# Shaping a minibinder for fluoroacetyl-CoA thioesterase

A lone phenylalanine is the only aromatic residue at this site on fluoroacetyl-CoA thioesterase from the Colletotrichum gloeosporioides species complex. The rest is largely aliphatic and basic side chains, faced by a 63-residue helical minibinder.

Target: MAMSALGIDTSSSASFRVKPTDLASAISTDPQDEFPSVFATSGLVTILKITSVRVLKPYLEPGQLSVGVTVDVSHTAPTPGDALVTAEATYKAKEGKRFVFDVLASNEGARFGVAVHKRAVVDAQRLLVGAKKRVADSPSQSA

Starting binder: MMEEIIKEMPEEDRKNVLKMLEIIKEAGGKDEEVVSELWDVIAEMLMETLMDMQEAEEKEAAQ

In silico complex, binder last:
């Protein structure tokens, strides 16, 4: 299926169990580092991204992938470990080459995260060629 | 382990991740922006694969 078939309001939903490794307290090896035992904002960003990827994936052609461009997230309530969280991503607009998603995250119906996330679709081989060229052109040693 | 997740990727995705890892190694600390961008892509592909594996296991276990 092609990207032109992607309609506004196409959505995906995914549920995630918050694991000890998803807690803010897991960022440090020392429990005295003042990180609370709640779902980390980095974990929230991850589930927002993955849920948005699932919206795009059926429309990607072989050799295409999507990459995150921006995340504008509000993490508005704490969520404990072992909670079941649900993310819902909805495609709302295309801004140039960027696909814009509204994403909501909730725990048993109570919203705790709201985001606007933008992704670009890229050809994987073009990405690899460009990355290799940038490394080769790096000024670490003039060659 | 990342290697186990990579092994379960669709073949095209696995080849691309391995090429990204090779570029990161070749960079040798150069061009932190490119390295960071590649790691972001790899991390998303790894997580998506892990979640697909978990969903497939849950579906089979339910029947």
């Amino acid at each position: 299926m092609a990207m032109s078939a992607l309609g506004i309001d196409t959505s995906s939903s995914a549920s995630f169990r918050v694991k000890p490794t998803d807690l803010a307290s897991a960022i440090s090896t020392d429990p005295q580092d003042e990180f609370p035992s709640v779902f980390a904002t980095s974990g929230l960003v991850t589930i927002l991204k993955i849920t948005s990827v699932r919206v795009l994936k059926p429309y990607l052609e072989p050799g295409q992938l999507s990459v995150g461009v921006t995340v504008d997230v509000s993490h508005t309530a704490p969520t404990p470990g072992d909670a079941l969280v649900t993310a819902e991503a909805t495609y709302k607009a295309k801004e140039g080459k960027r696909f814009v998603f509204d994403v909501l995250a909730s725990n048993e119906g109570a919203r705790f995260g709201v985001a606007v996330h933008k992704r670009a679709v890229v050809d994987a081989q073009r990405l690899l060629v460009g990355a290799k060229k940038r490394v080769a052109d790096s000024p670490s040693q003039s060659a | 382990m990342m290697e186990e997740i990579i092994k379960e990727m669709p073949e095209e995705d696995r080849k691309n991740v391995l090429k990204m890892l090779e570029i990161i190694k070749e960079a040798g600390g150069k061009d932190e922006e490119v390295v960071s961008e590649l790691w972001d892509v790899i991390a998303e592909m790894l997580m998506e694969t892990l979640m697909d594996m978990q969903e497939a296991e849950e579906k089979e276990a339910a029947q």

Every structure and binding outcome here is computed, with nothing measured. Edits always refer to the binder, and each mutant is built from and compared with the best design so far, initially the starting binder.

## Helices 2 and 3

What do E26Q, L38I, V41E and E44R do together?

Prediction: They impair binding. No reliable pose emerges. In helix 3, E44 originally forms salt bridges with target K49 and R119, which arginine would probably repel. V41E also puts a charge near hydrophobic target L65, V67 and L127.

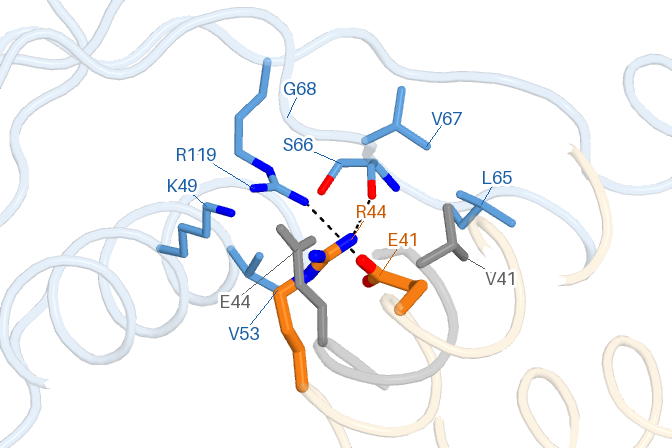
E44R and V41E near target K49, V67 and R119, with old side chains gray, new ones orange and target residues blue. Throughout, dashed lines are the polar contacts of just the one model drawn; the text counts only contacts that most of the models share.

How do the aromatic edits M20W and M51F fare?

Prediction: The mutant scores below the starting binder. M20, in helix 2, originally rests on target L128, and M51, in helix 3, on target F16 and I50. The new placement is uncertain, so neither ring can be singled out.

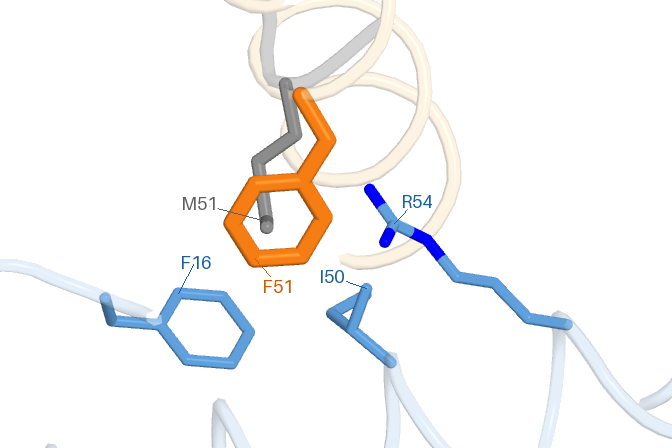
M51F laid onto the earlier pose, near target F16, I50 and R54.

What about E12L, I23M, E44D and E48L?

Prediction: Binding weakens. No dependable pose forms. Leucine cannot reproduce E12's hydrogen bond to the target G63 backbone or E48's salt bridge with target K57, and the shorter D44 may struggle to reach target K49 and R119.

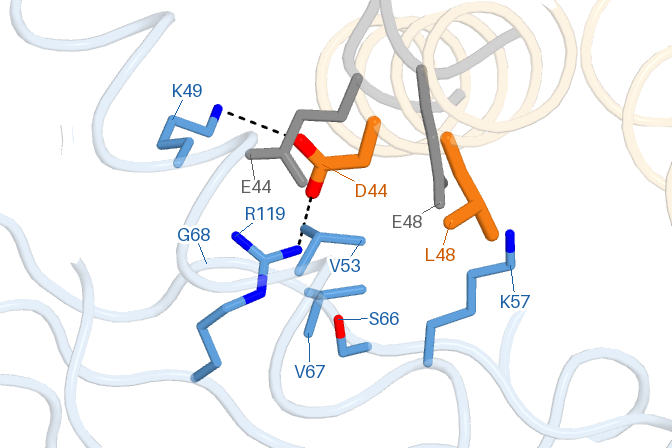
E44D and E48L near target K49, K57 and R119.

Do K19A and V41P help or hurt?

Prediction: They are expected to hurt. The binder's position becomes uncertain. Alanine removes most of the side chain lying against target L128, while proline, lacking a backbone hydrogen to donate, may distort helix 3.

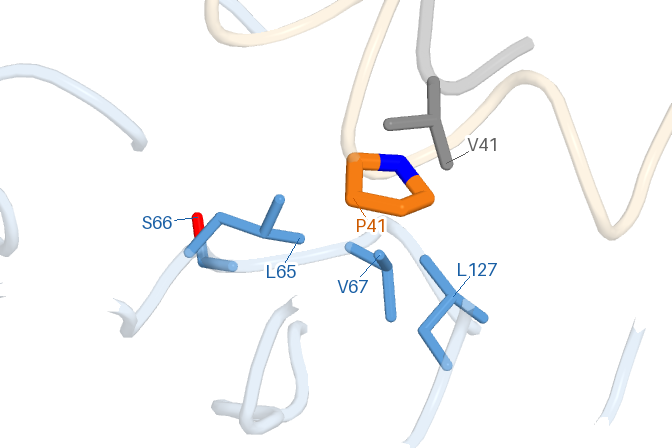
V41P laid onto the earlier pose, near target L65, V67 and L127.

## The acidic side chains and the loop

What follows from E37S, E44D and E48K, all in helix 3?

Prediction: This mutant scores below the starting binder. It has no convincing pose. The original glutamates pair with target R134, K49, R119 and K57, so removing, shortening and reversing these charges together plausibly spoils the match.

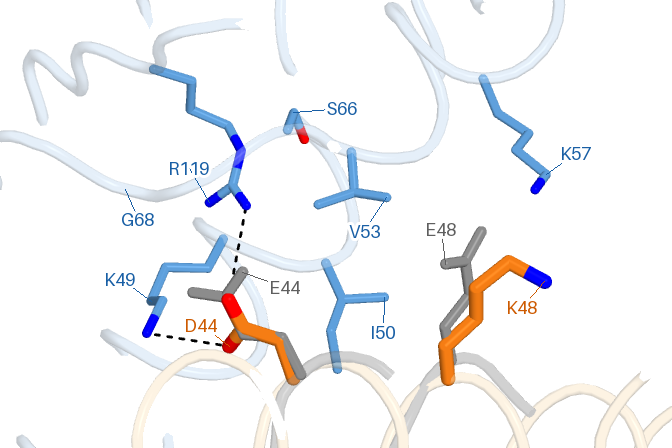
E44D and E48K near target K49, K57 and R119.

How does the binder take K30R, M47F and D52A?

Prediction: These edits impair binding. K30, in the loop, originally lies against target S138 and S140, M47 against target T46 and I50, and D52 grazes target R54. With no trustworthy new pose, the cause stays open.

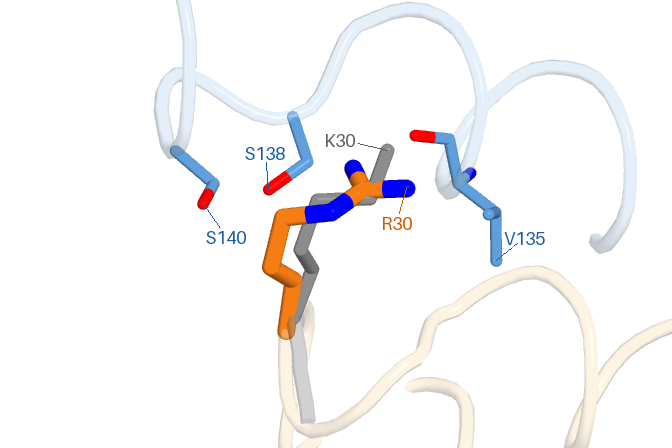
K30R laid onto the earlier pose, near target V135, S138 and S140.

What happens with E33Q and E48L, both in helix 3?

Prediction: Binding strengthens greatly. L48 gives up the salt bridge but still packs against target K57, perhaps suiting the lysine's hydrocarbon stem. Q33 brushes target R134, where E33 had no steady contact, and M51 gains target R54. The credit cannot be divided, and both edits carry forward.

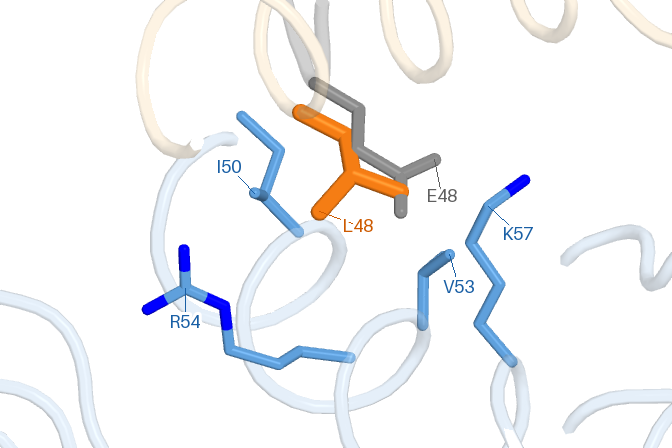
E48L among target I50, V53, R54 and K57.

## Along the target's helices

What do N16L, V34P and D40E bring?

Prediction: The mutant scores far below the best design so far. L16 packs more closely on target L65, A124 and L128, P34 retains target A131 and R134, and position 40 stays out of contact. However, E12 loses target P62 and G63, and D31 loses target V135. Proline early in helix 3 may shift the binder.

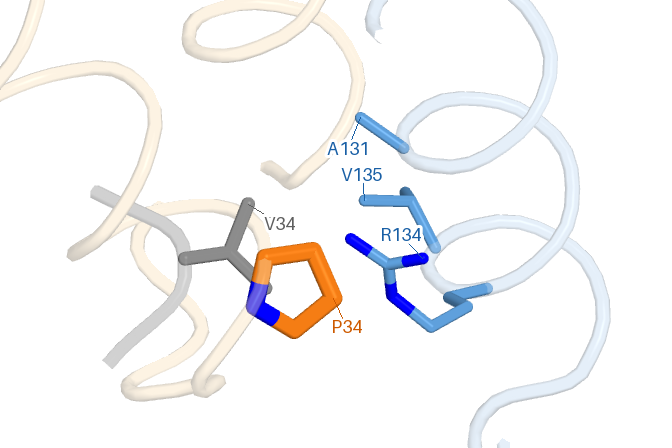
V34P beside target A131, R134 and V135.

And I23R, L48P and E55I?

Prediction: They are expected to hurt badly. No clear pose remains. Arginine brings charge where I23 nestles among target L128, A131, K132 and V135. Proline may kink helix 3, and isoleucine cannot replace E55's salt bridge with target R54.

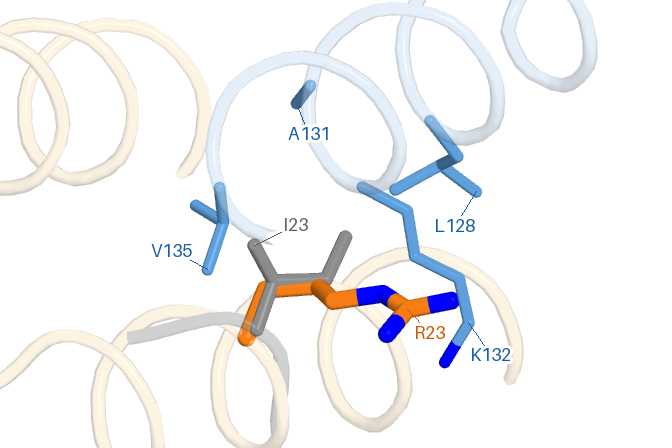
I23R laid onto the earlier pose, near target L128, A131, K132 and V135.

Where do E12M, K19D, D31E and Q33L lead?

Prediction: Binding is heavily impaired. M12 loses the hydrogen bond to target G63, and the longer E31 loses the one to target S138. D19 still meets target L128, while L33 leaves target R134. A new salt bridge from D40 to target K49 apparently fails to compensate.

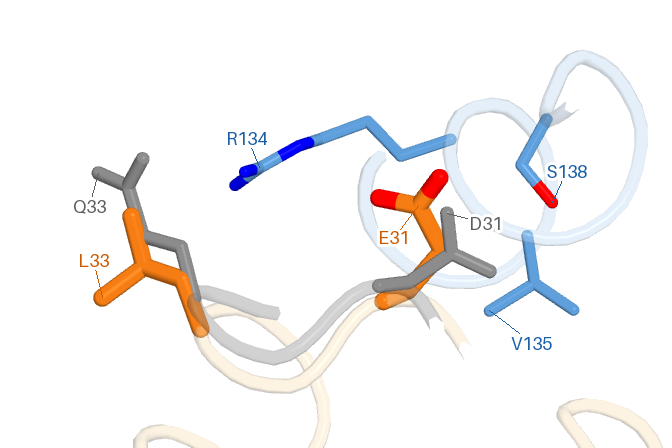
D31E and Q33L near target R134, V135 and S138.

What is the effect of V34W and D52Y?

Prediction: The pair weakens binding sharply. The pose is unresolved. Tryptophan may be too bulky where V34 sits against target A131 and R134, and tyrosine forfeits D52's salt bridge with target R54.

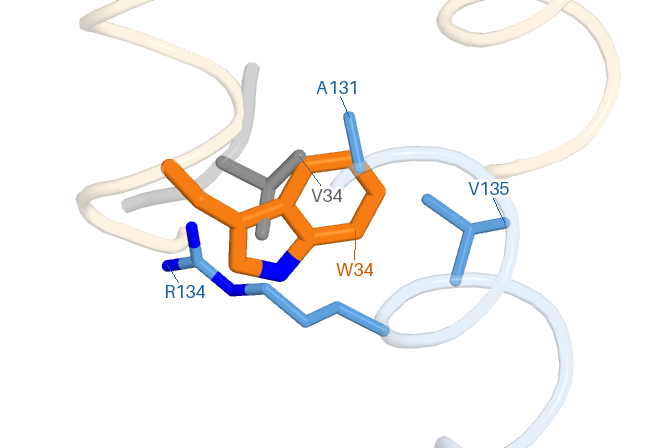
V34W laid onto the earlier pose, near target A131, R134 and V135.

How about A27R and M51W?

Prediction: This mutant scores well below the best design so far. It cannot be placed reliably. A27 fits against target V135, and M51 against target A14, F16, I50 and R54. Either larger replacement could crowd its neighbours.

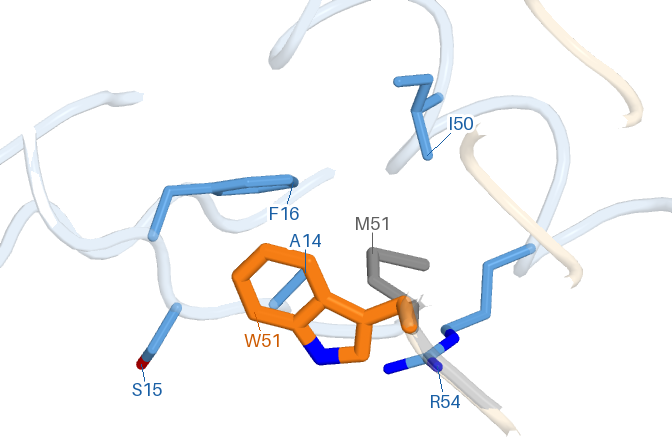
M51W laid onto the earlier pose, near target A14, F16, I50 and R54.

What comes of E12Q, K19Q, D31N and V41I?

Prediction: Together they improve binding. I41 packs on target V67 and L127, whereas valine only skimmed target L65 and V67, so the extra carbon may fill a gap. N31 keeps the hydrogen bond to target S138, and Q19 stays on target L128. Q12 loses its contacts, suggesting they are dispensable. All four edits carry forward.

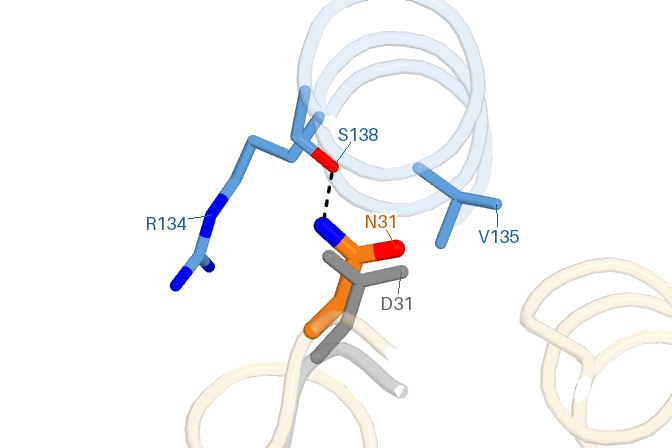
D31N beside target R134, V135 and S138.

## Helix 3 and the surface around target I50

Do L38A, M47F and E55Q change the picture?

Prediction: They are expected to hurt considerably. No firm pose appears. Alanine trims L38's packing on target A131, a rigid ring replaces flexible M47 against target I50, and glutamine removes the charge paired with target R54.

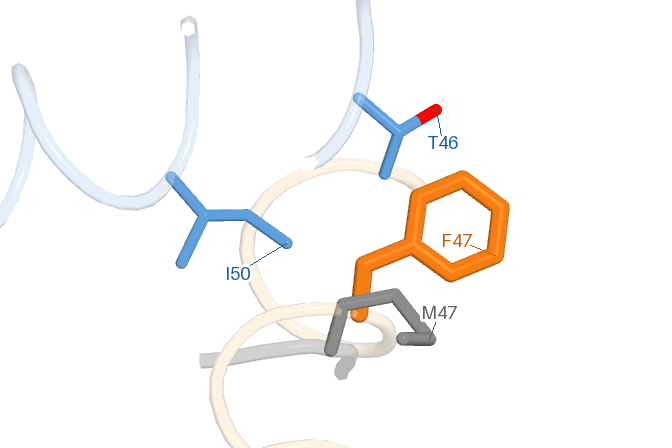
M47F near target T46 and I50.

What do N16H, I23L, M51S and E55F do?

Prediction: Binding weakens greatly. H16 packs on target A124, but L23 loses target L128. S51 trades packing on target A14 and I50 for a hydrogen bond to target R54, while F55 loses its salt bridge to that arginine. Reduced hydrophobic contact and charge pairing may both matter.

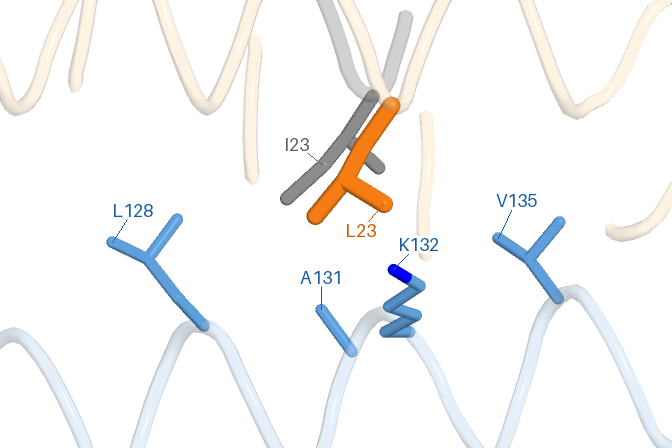
I23L among target L128, A131, K132 and V135.

How do K7A, G28Q and M51F fare?

Prediction: The mutant scores above the best design so far. F51 packs on target F16, T46, I47 and I50, where methionine met target A14 and I50. E44 gains a hydrogen bond to the target G68 backbone, although D13's salt bridge with target K57 and M20's contact with target L128 disappear.

Positions 7 and 28 make no steady contact, so the ring is a plausible but unproven cause. Its earlier poor showing involved M20W and a different background. All three edits carry forward.

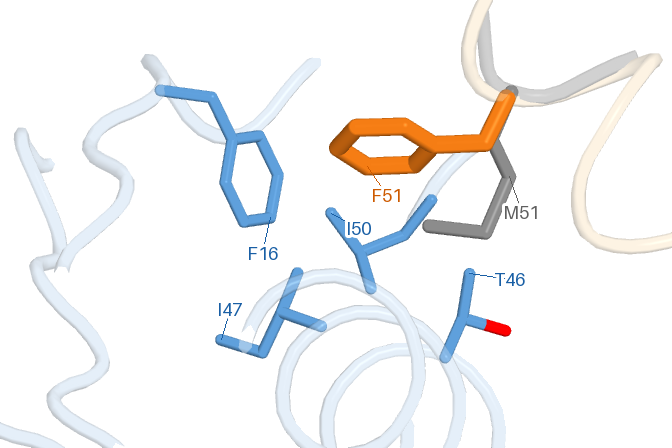
M51F near target F16, T46, I47 and I50, with the old binder laid onto the new pose.

What results from V34E, E44D and F51A?

Prediction: They impair binding severely. No credible pose is found. V34E puts charge beside target V135, D44 shortens the reach toward target K49, R119 and G68, and alanine removes the ring lying against target F16.

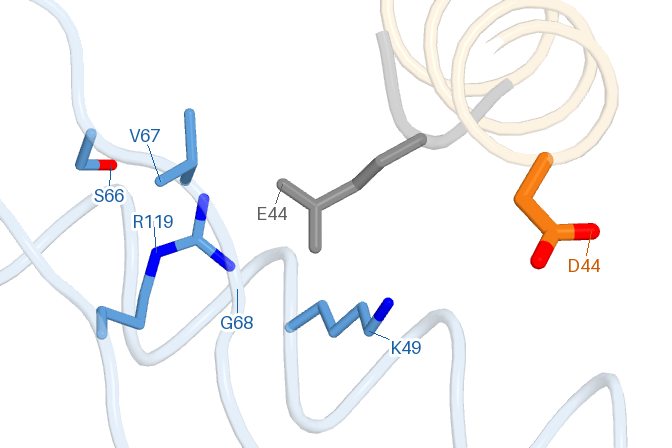
E44D laid onto the earlier pose, near target K49, G68 and R119.

## What this target wants

The best design overall carries K7A, E12Q, K19Q, G28Q, D31N, E33Q, V41I, E48L and M51F. It is predicted to bind far better than the starting binder, with a confidently modelled interface.

Final binder: MMEEIIAEMPEQDRKNVLQMLEIIKEAQGKNEQVVSELWDIIAEMLMLTLFDMQEAEEKEAAQ

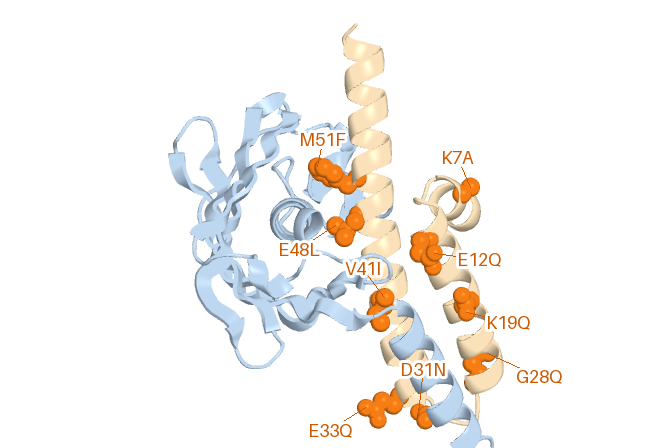
The final complex, with the target pale blue, the binder pale orange and side chains that differ from the start as orange spheres.

The predictions favor hydrophobic packing in two regions. Binder F51, M47 and L48 cover the surface around target F16, T46, K49 and I50. Binder I23, A27, V34 and I41, all small or medium aliphatic residues, meet target V67 and the helix running from L127 to V135.

They also favor acids opposite the target's basic residues: binder E37 with R134, E44 with K49 and R119, D52 and E55 with R54, and E58 with target K19. In the binder's loop, N31 supplies hydrogen bonds to target S138 and the R134 backbone.

Since edits always come in groups, the cautions are inferences. The predictions argue against prolines in helix 3, charge or bulk at binder positions 23, 27 and 34, shortening or reversing E44, neutralizing E55, and very small residues or tryptophan at position 51.